# Fitting a helical minibinder to magnesium chelatase

The site on magnesium chelatase mixes acidic side chains with nonpolar patches of proline, leucine and isoleucine. A binder has to cover the greasy surface without burying the neighboring carboxylates away from both water and a polar partner.

Target sequence: MENLQRDNIKNIMENLKRELKKVIVEQDELIEYSLISLLSGGHVLIEGVPGLAKTLMIKTLSKALDLDFKRIQFTPDLMPADVTGIKVFNMQTREFELKKGPVFTNFLLADEINRTPPKTQAGLLEAMAENTVSIDGELLELPSPYMVFATQNPLEYEGTYPLPEALVDRFLMKILIDYPSKNAETEIIKRYNSGFSSIDLDKCDIKVVCTANDILSLRESVQNVKVEEALMEYMVSIVSETRNNPLIDIGSSPRGTIALLQCSKACAAYEGRDFVIPEDIKKMAIPTLRHRIILKPELELEGVKADEVLKDILSKLKVPR

Starting binder, 63 residues: MRRRLTPLARRAYRLYKRLERKVIARGGDLRAFKYQMRRRMARYGQREMDRLIRELDELLAAM

In silico complex, binder last:
Amino acid sequence: MENLQRDNIKNIMENLKRELKKVIVEQDELIEYSLISLLSGGHVLIEGVPGLAKTLMIKTLSKALDLDFKRIQFTPDLMPADVTGIKVFNMQTREFELKKGPVFTNFLLADEINRTPPKTQAGLLEAMAENTVSIDGELLELPSPYMVFATQNPLEYEGTYPLPEALVDRFLMKILIDYPSKNAETEIIKRYNSGFSSIDLDKCDIKVVCTANDILSLRESVQNVKVEEALMEYMVSIVSETRNNPLIDIGSSPRGTIALLQCSKACAAYEGRDFVIPEDIKKMAIPTLRHRIILKPELELEGVKADEVLKDILSKLKVPR
Amino acid sequence: MRRRLTPLARRAYRLYKRLERKVIARGGDLRAFKYQMRRRMARYGQREMDRLIRELDELLAAM
């Protein structure tokens, strides 16, 4: 029975992907990396063009897992209490009542998080770091599983507040999205012409694949994925090189190494294995580390991307065996 | 090396380095400055270098 749980992870992930594909055209990387992050117990930062795919994926995933979903549109006027909650006086009962904020959910979509001042951004940091929030001195636990999907649009610059390093470093992965291909956009239009509605997912026959407790159990199984010492040293070498590379101004902290380990184990489990291989580490290094490094200014001005430098590092490091 | 830097990009680089030196001289948080500036540089890219230069000039003037 225990040996079947590794095959069960892959089967559950394939079933989740099948349900997501009912409503999402293309976007294989967004789907795969989101599912790997779910298995890892991590939060994701999504950067790219505006579109419906992000919201549609998260809503559909919440339905397929029978989980609660909430969305916060981050705006300049948003206050920390609008995120976490507050006690308010009820004139009828004459008592203070807790009004829980939108963080009290399983899946939280934090849209355009960089449009809000640092004070309000920090309100999300505790929720992500501790799975708890403090409201008027009372410590409250968030629902489990808890997963934040934060978004930012790289093309918008006016009225934005760069995320502090502490918050950015708390995201397990940064996932990049682009406009759909011409073929994918054509398929999207054909579906809408045939009566598809992104607003009414109940008509899409989304089946529940597993429950919250199942996801928590899968996450524990991911912890049992075997990683040989040479591969742990390989992960350390990758992250250490980001701190020594002449093209990088600020390299990744050890939190990046821990993230790479977790993502590599989840990637292996996603593929139906109980052990990590070098290809898992190479694949996960990019989405795990791209937001944890800062290139030298001359490279940024030349238009060089973090991914290019990371790929160069991977190509030059000796792969175990 | 200057094969990839246009005249505008070199101007932006010089303005960035002036800002960086002022942050150091004032004992400011250099790490936060670098992080914030890299986000701005990534946002504009080479096609909007004029906007980046104007922003850097404004930051220098405010210091």

Every structure and binding effect described here is a prediction from computation, not a measurement. Each step mutated the parent sequence, meaning the best design up to that point. Mutated residues belong to the binder, and the residues they contact belong to the target.

## Helix 2 and its flanks

Step 1 changed tyrosine 13 to arginine and arginine 31 to glutamate. Tyr13, in helix 1, had rested on Pro297, Glu298 and Leu301, while Arg31, in helix 2, had touched Ile250 and formed a salt bridge with Glu165. The calculation strongly disfavored the pair and found no reliable binding geometry. Losing an aromatic cover and setting one acid against another could each have been responsible.

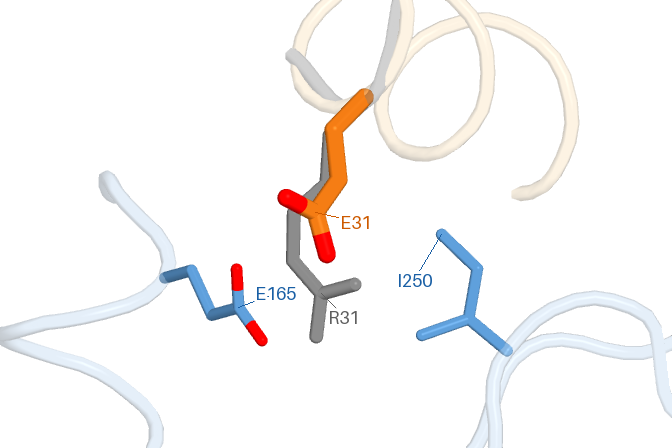
Arginine 31 to glutamate near target Glu165 and Ile250, overlaid on the parent's pose, with the old side chain gray, the new one orange and target residues blue. Only one of the repeated predictions is pictured each time, with dashes for its possible hydrogen bonds; the text goes by what most predictions agree on, which may be fewer bonds.

In step 2, helix 2 took lysine 34 to phenylalanine and alanine 42 to isoleucine. Lys34 had lain against Ile250 and paired with the charge of Asp249; Ala42 had only grazed Glu300. The variant was a far poorer predicted binder and could not be placed with confidence. Phenylalanine cannot make a salt bridge, and isoleucine may have crowded Glu300.

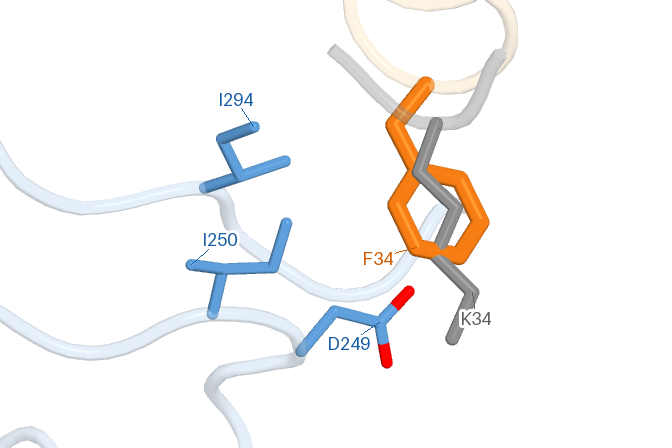
Lysine 34 to phenylalanine, with target Asp249, Ile250 and Ile294.

Step 3 mutated arginine 4 to histidine in the N-terminal loop and arginine 51 to valine in helix 3. These arginines had brushed Glu302 and Tyr157, respectively. Predicted binding was essentially unchanged, so the parent stayed. His4 settled against Glu302 and Val51 made no lasting contact, suggesting that neither arginine had contributed much.

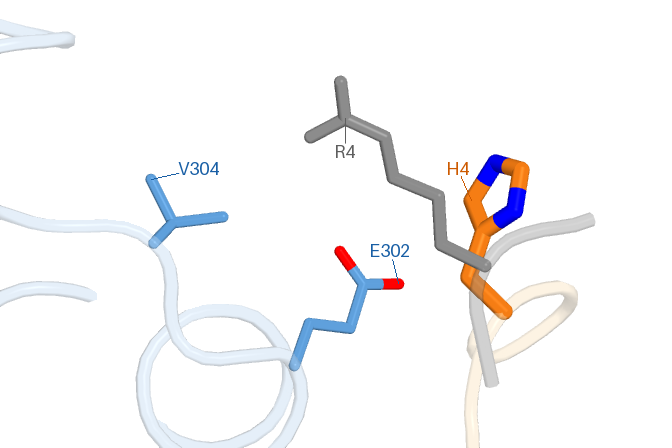
Arginine 4 to histidine, with target Glu302 and Val304.

Step 4 revisited the light contact with Glu302 and the bridge to Asp249, through arginine 4 to tyrosine and lysine 34 to histidine. This was computed to be highly unfavorable, with no dependable pose. Since position 4 had already tolerated a ring, the likelier cause was histidine 34, which is shorter than lysine and mostly uncharged.

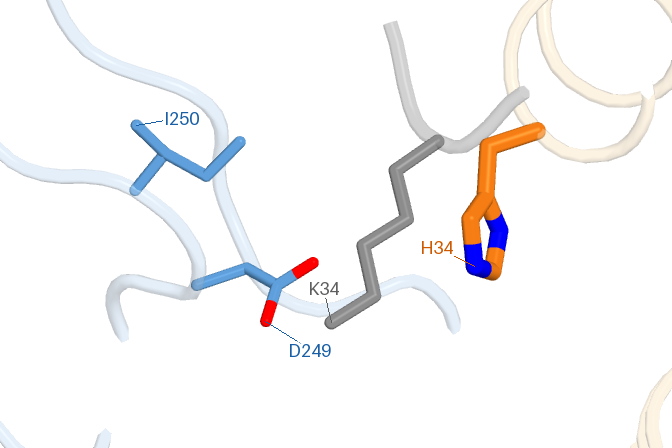
Lysine 34 to histidine, with target Asp249 and Ile250.

## The target loop around Tyr157

Step 5 combined arginine 43 to threonine with tyrosine 44 to serine, late in helix 2. Arg43 had hydrogen-bonded to Thr160 and to the backbone of Glu156 and Tyr157, and Tyr44 had leaned on Tyr157. A much poorer predicted binder resulted, its placement uncertain. The short replacements probably could not reach this loop.

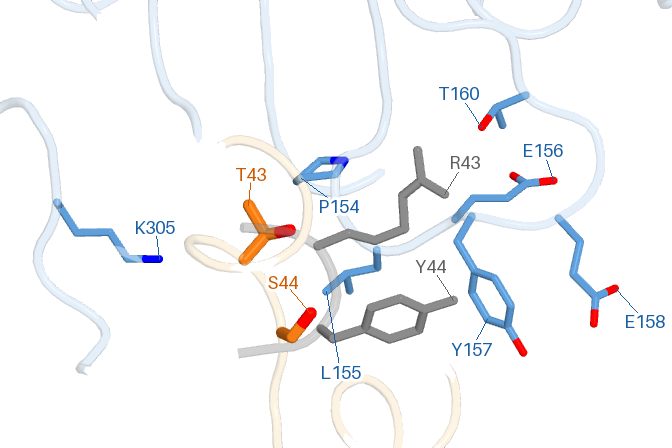
Arginine 43 to threonine and tyrosine 44 to serine, overlaid on the parent's pose beside target Glu156, Tyr157 and Thr160.

Step 6 introduced arginine 39 to tryptophan and arginine 43 to lysine. Arg39, also in helix 2, had touched Pro162 while sitting near the like charge of target Lys174; Arg43 had been bonded to the loop. The calculation favored this variant, and it became the parent sequence.

Trp39 spread across Thr160, Tyr161 and Pro162, while Lys43 retained only packing against Tyr157. The binder's Arg38 lost its bridge to Asp249 and moved its backbone hydrogen bond from Leu295 to Ile293. Broader packing and relief of charge repulsion plausibly outweighed the lost polar contacts, although neither mutation was tested alone.

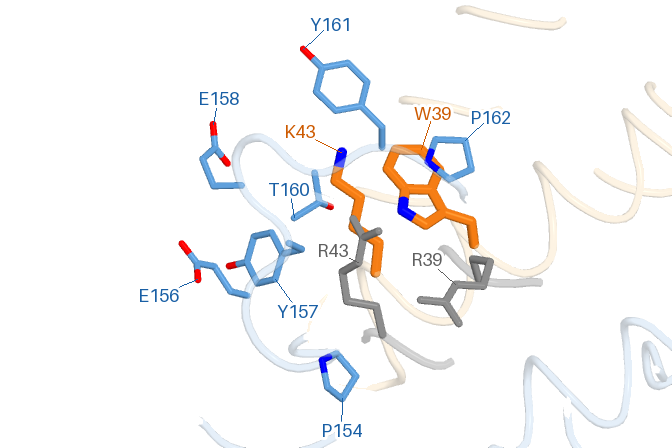
Arginine 39 to tryptophan and arginine 43 to lysine, with target Tyr157, Thr160, Tyr161 and Pro162.

Next, step 7 changed arginine 31 to leucine and lysine 43 to tryptophan, at the Glu165 salt bridge and the Tyr157 contact. The combination was computed to be very unfavorable. Leu31 still touched Glu165 and Ile250 but offered no charge. Trp43 kept Tyr157 and hydrogen-bonded to the backbone of Pro154 and Leu155, yet the binder's Leu5 slipped off Leu301. The new bonds apparently could not repay the lost salt bridge and disturbed packing.

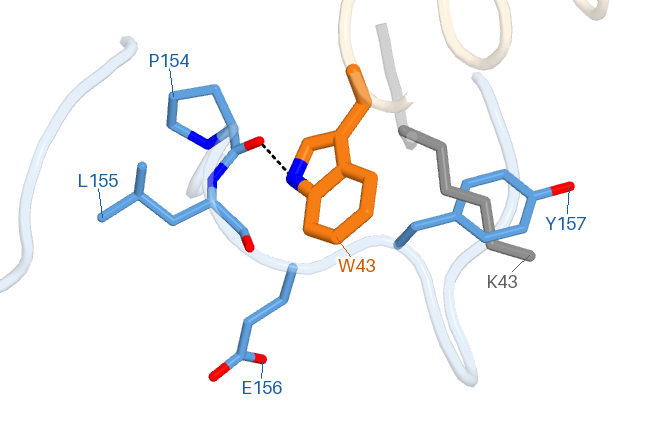
Lysine 43 to tryptophan, with target Pro154, Leu155, Glu156 and Tyr157.

## The patch from Ile294 to Glu302

Step 8 altered the middle of helix 2 with arginine 38 to tyrosine and methionine 41 to tryptophan. Arg38 had contacted Ile294 and the Ile293 backbone, and Met41 had lain on Glu300 and Leu301. The pair was heavily disfavored by the calculation, which gave no convincing pose. Together, these large rings may have overfilled the space.

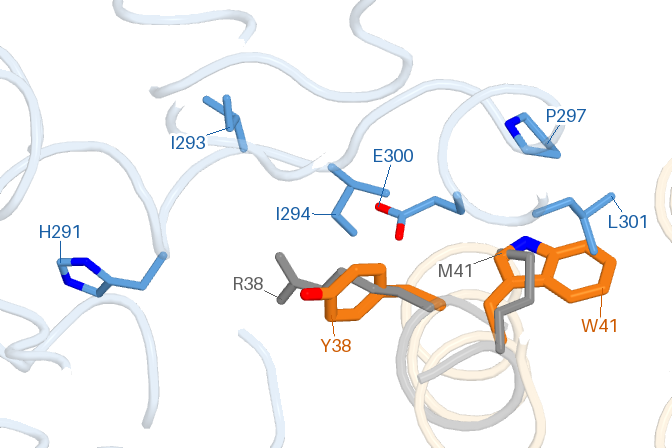
Arginine 38 to tyrosine and methionine 41 to tryptophan, with target Ile293, Ile294, Glu300 and Leu301.

Step 9 tried arginine 38 to histidine, at the same Ile293 and Ile294 contact, with glutamate 48 to arginine, in a loop position that had no stable partner. This gave a better predicted binder, and both mutations were carried forward. His38 kept Ile294 and hydrogen-bonded to Glu300, while Arg48 formed a salt bridge with Glu158. A compact polar ring and a charge reversal both seem suited to this acidic surface, so the credit cannot be divided.

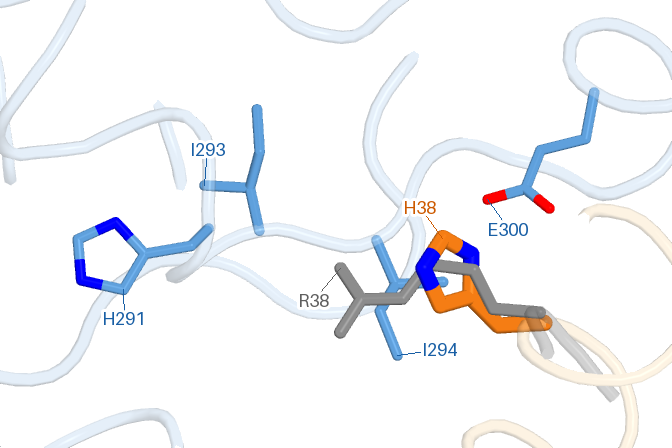
Arginine 38 to histidine, with target His291, Ile293, Ile294 and Glu300.

Step 10 made leucine 5 to arginine in the N-terminal loop and methionine 49 to arginine in helix 3. Both old residues had covered Leu301, and Leu5 had also touched Glu302. The change was computed to be unfavorable. Arg5 gained a salt bridge with Glu302 but left Leu301. Arg49 stayed on Leu301 and bonded to its backbone, while the binder's Gln46 lost its own bond there. Nonpolar cover for this leucine was probably worth more than the added charges.

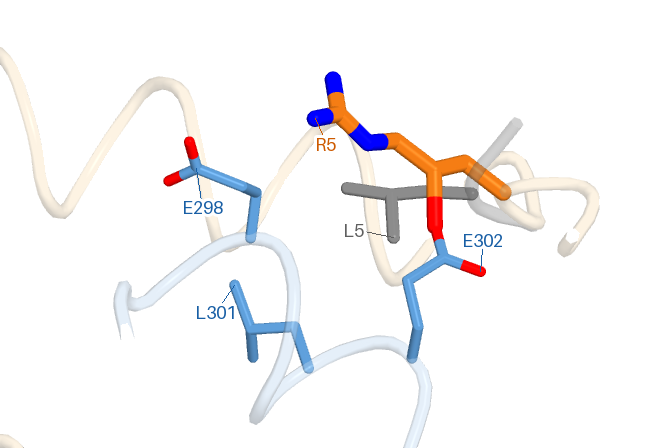
Leucine 5 to arginine, with target Glu298, Leu301 and Glu302.

Step 11 paired arginine 31 to tyrosine with methionine 41 to asparagine. Arg31 had bridged to Glu165, and Met41 had spanned Pro297, Glu300 and Leu301. The calculation disfavored the result by a wide margin. Tyr31 hydrogen-bonded to Glu165, and Asn41 to Glu300, but Asn41 reached neither Pro297 nor Leu301. Neutral hydrogen bonds seem to have been poor substitutes for an ion pair and hydrophobic packing.

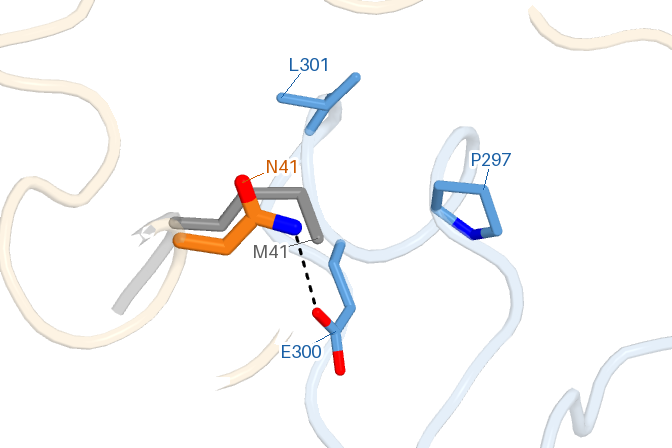
Methionine 41 to asparagine, with target Pro297, Glu300 and Leu301.

## Around Glu165 and along helix 2

Step 12 brought tyrosine 35 to tryptophan and arginine 51 to aspartate. In this parent, Tyr35 of helix 2 had hydrogen-bonded to Glu165 and touched Ile250 and Ile294, while Arg51 had formed a salt bridge with Glu158. The mutations were computed to be favorable and entered the parent sequence.

Trp35 preserved the hydrogen bond and the Ile294 contact, exchanging Ile250 for Val168, and the binder's Trp39 now reached Asn114. Asp51 had no persistent partner. The indole, which combines a broad face with a hydrogen-bond donor, is the more plausible source of the gain, though it was not isolated.

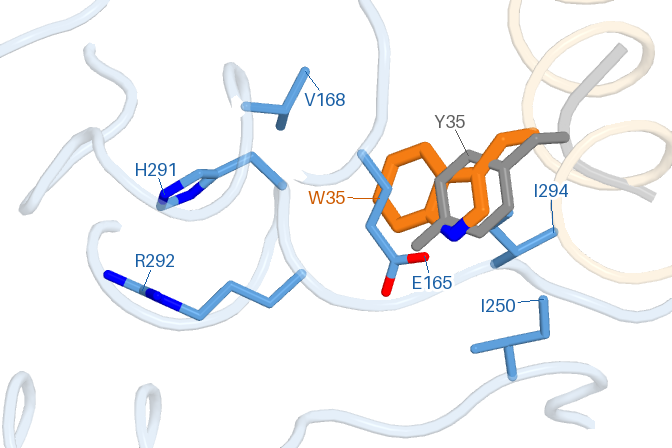
Tyrosine 35 to tryptophan, with target Glu165, Val168, Ile250 and Ile294.

In step 13, leucine 5 to arginine accompanied tryptophan 35 to leucine. Leu5 had covered Leu301 and Glu302; Trp35 had engaged Glu165, Val168 and Ile294. This was a far poorer predicted binder. Arg5 merely skimmed Glu302, and Leu35, though still near Ile294, lost Val168 and could not hydrogen-bond to Glu165. Both ends of the interface may have loosened.

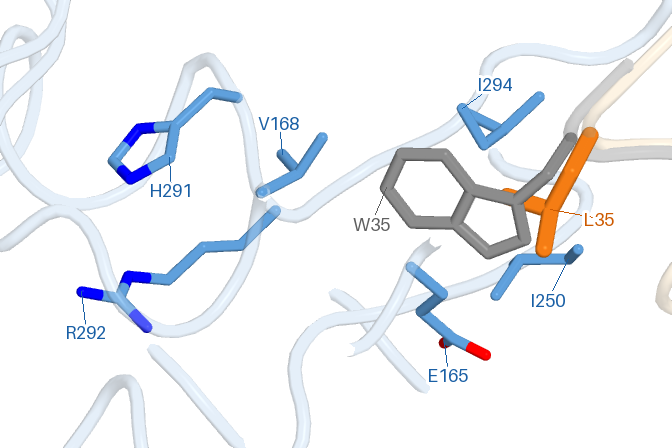
Tryptophan 35 to leucine, with target Glu165, Val168, Ile250 and Ile294.

Step 14 changed arginine 21 to alanine, at a helix 1 position without a regular target contact, and methionine 41 to phenylalanine, over Pro297, Glu300 and Leu301. The calculation had no clear preference, and the parent was retained. Ala21 stayed clear of the target, and Phe41 covered the same residues as methionine, suggesting that a moderately sized hydrophobe suffices there.

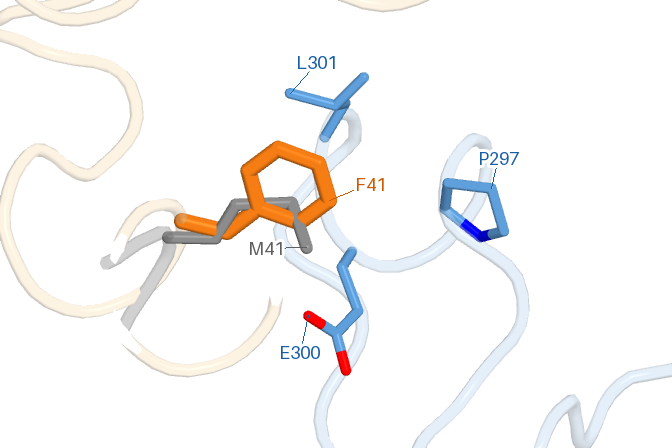
Methionine 41 to phenylalanine, with target Pro297, Glu300 and Leu301.

Step 15 mutated lysine 34 to methionine and arginine 48 to valine. Lys34 had kept its bridge to Asp249, whereas Arg48 by then only brushed Tyr157 and Glu158. The pair was computed to be strongly unfavorable. Met34 still lay against Asp249 and Ile250 but without the salt bridge, and Val48 grazed Tyr157. Every replacement of Lys34 had fared badly, pointing to its charge, although another mutation always came with it.

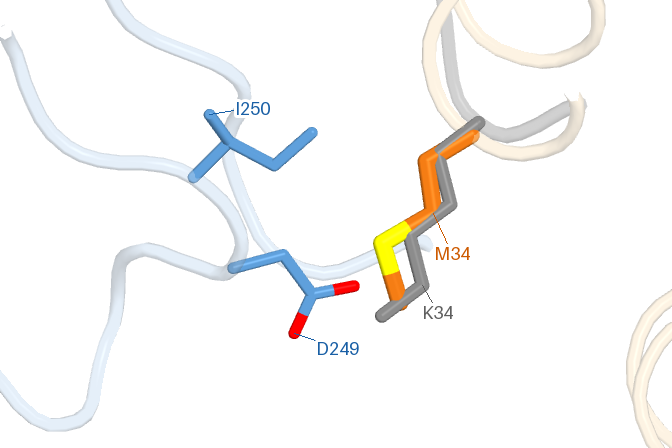
Lysine 34 to methionine, with target Asp249 and Ile250.

## The whole interface

The best design came from step 12. It was a far better predicted binder than the start, with a confidently modelled interface, and carried Trp35, His38, Trp39, Lys43, Arg48 and Asp51.

Final sequence: MRRRLTPLARRAYRLYKRLERKVIARGGDLRAFKWQMHWRMAKYGQRRMDDLIRELDELLAAM

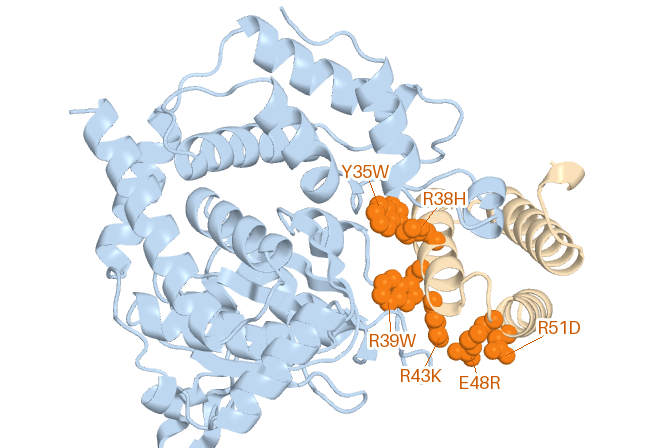
The final complex, with the target pale blue, the binder pale orange and the side chains that differ from the start as orange spheres.

Because mutations came in pairs, preferences at single positions remain inferences. The predictions favored positive charges at binder positions 31 and 34, facing target Glu165 and Asp249. Between the target's acids and nonpolar patches, they favored rings that both pack and hydrogen-bond, namely Trp35 and His38. They also favored Trp39 over target Tyr161 and Pro162, and a long, flexible residue at 43 against target Tyr157.

Around target Pro297 and Leu301, the favored designs kept a largely nonpolar cover from Leu5, Tyr13, Met49 and Met41, with phenylalanine tolerated at 41. The predictions argued against neutralizing the charges at 31 and 34, shortening both 43 and 44, placing large rings at both 38 and 41, and trading the cover on target Leu301 for new polar contacts.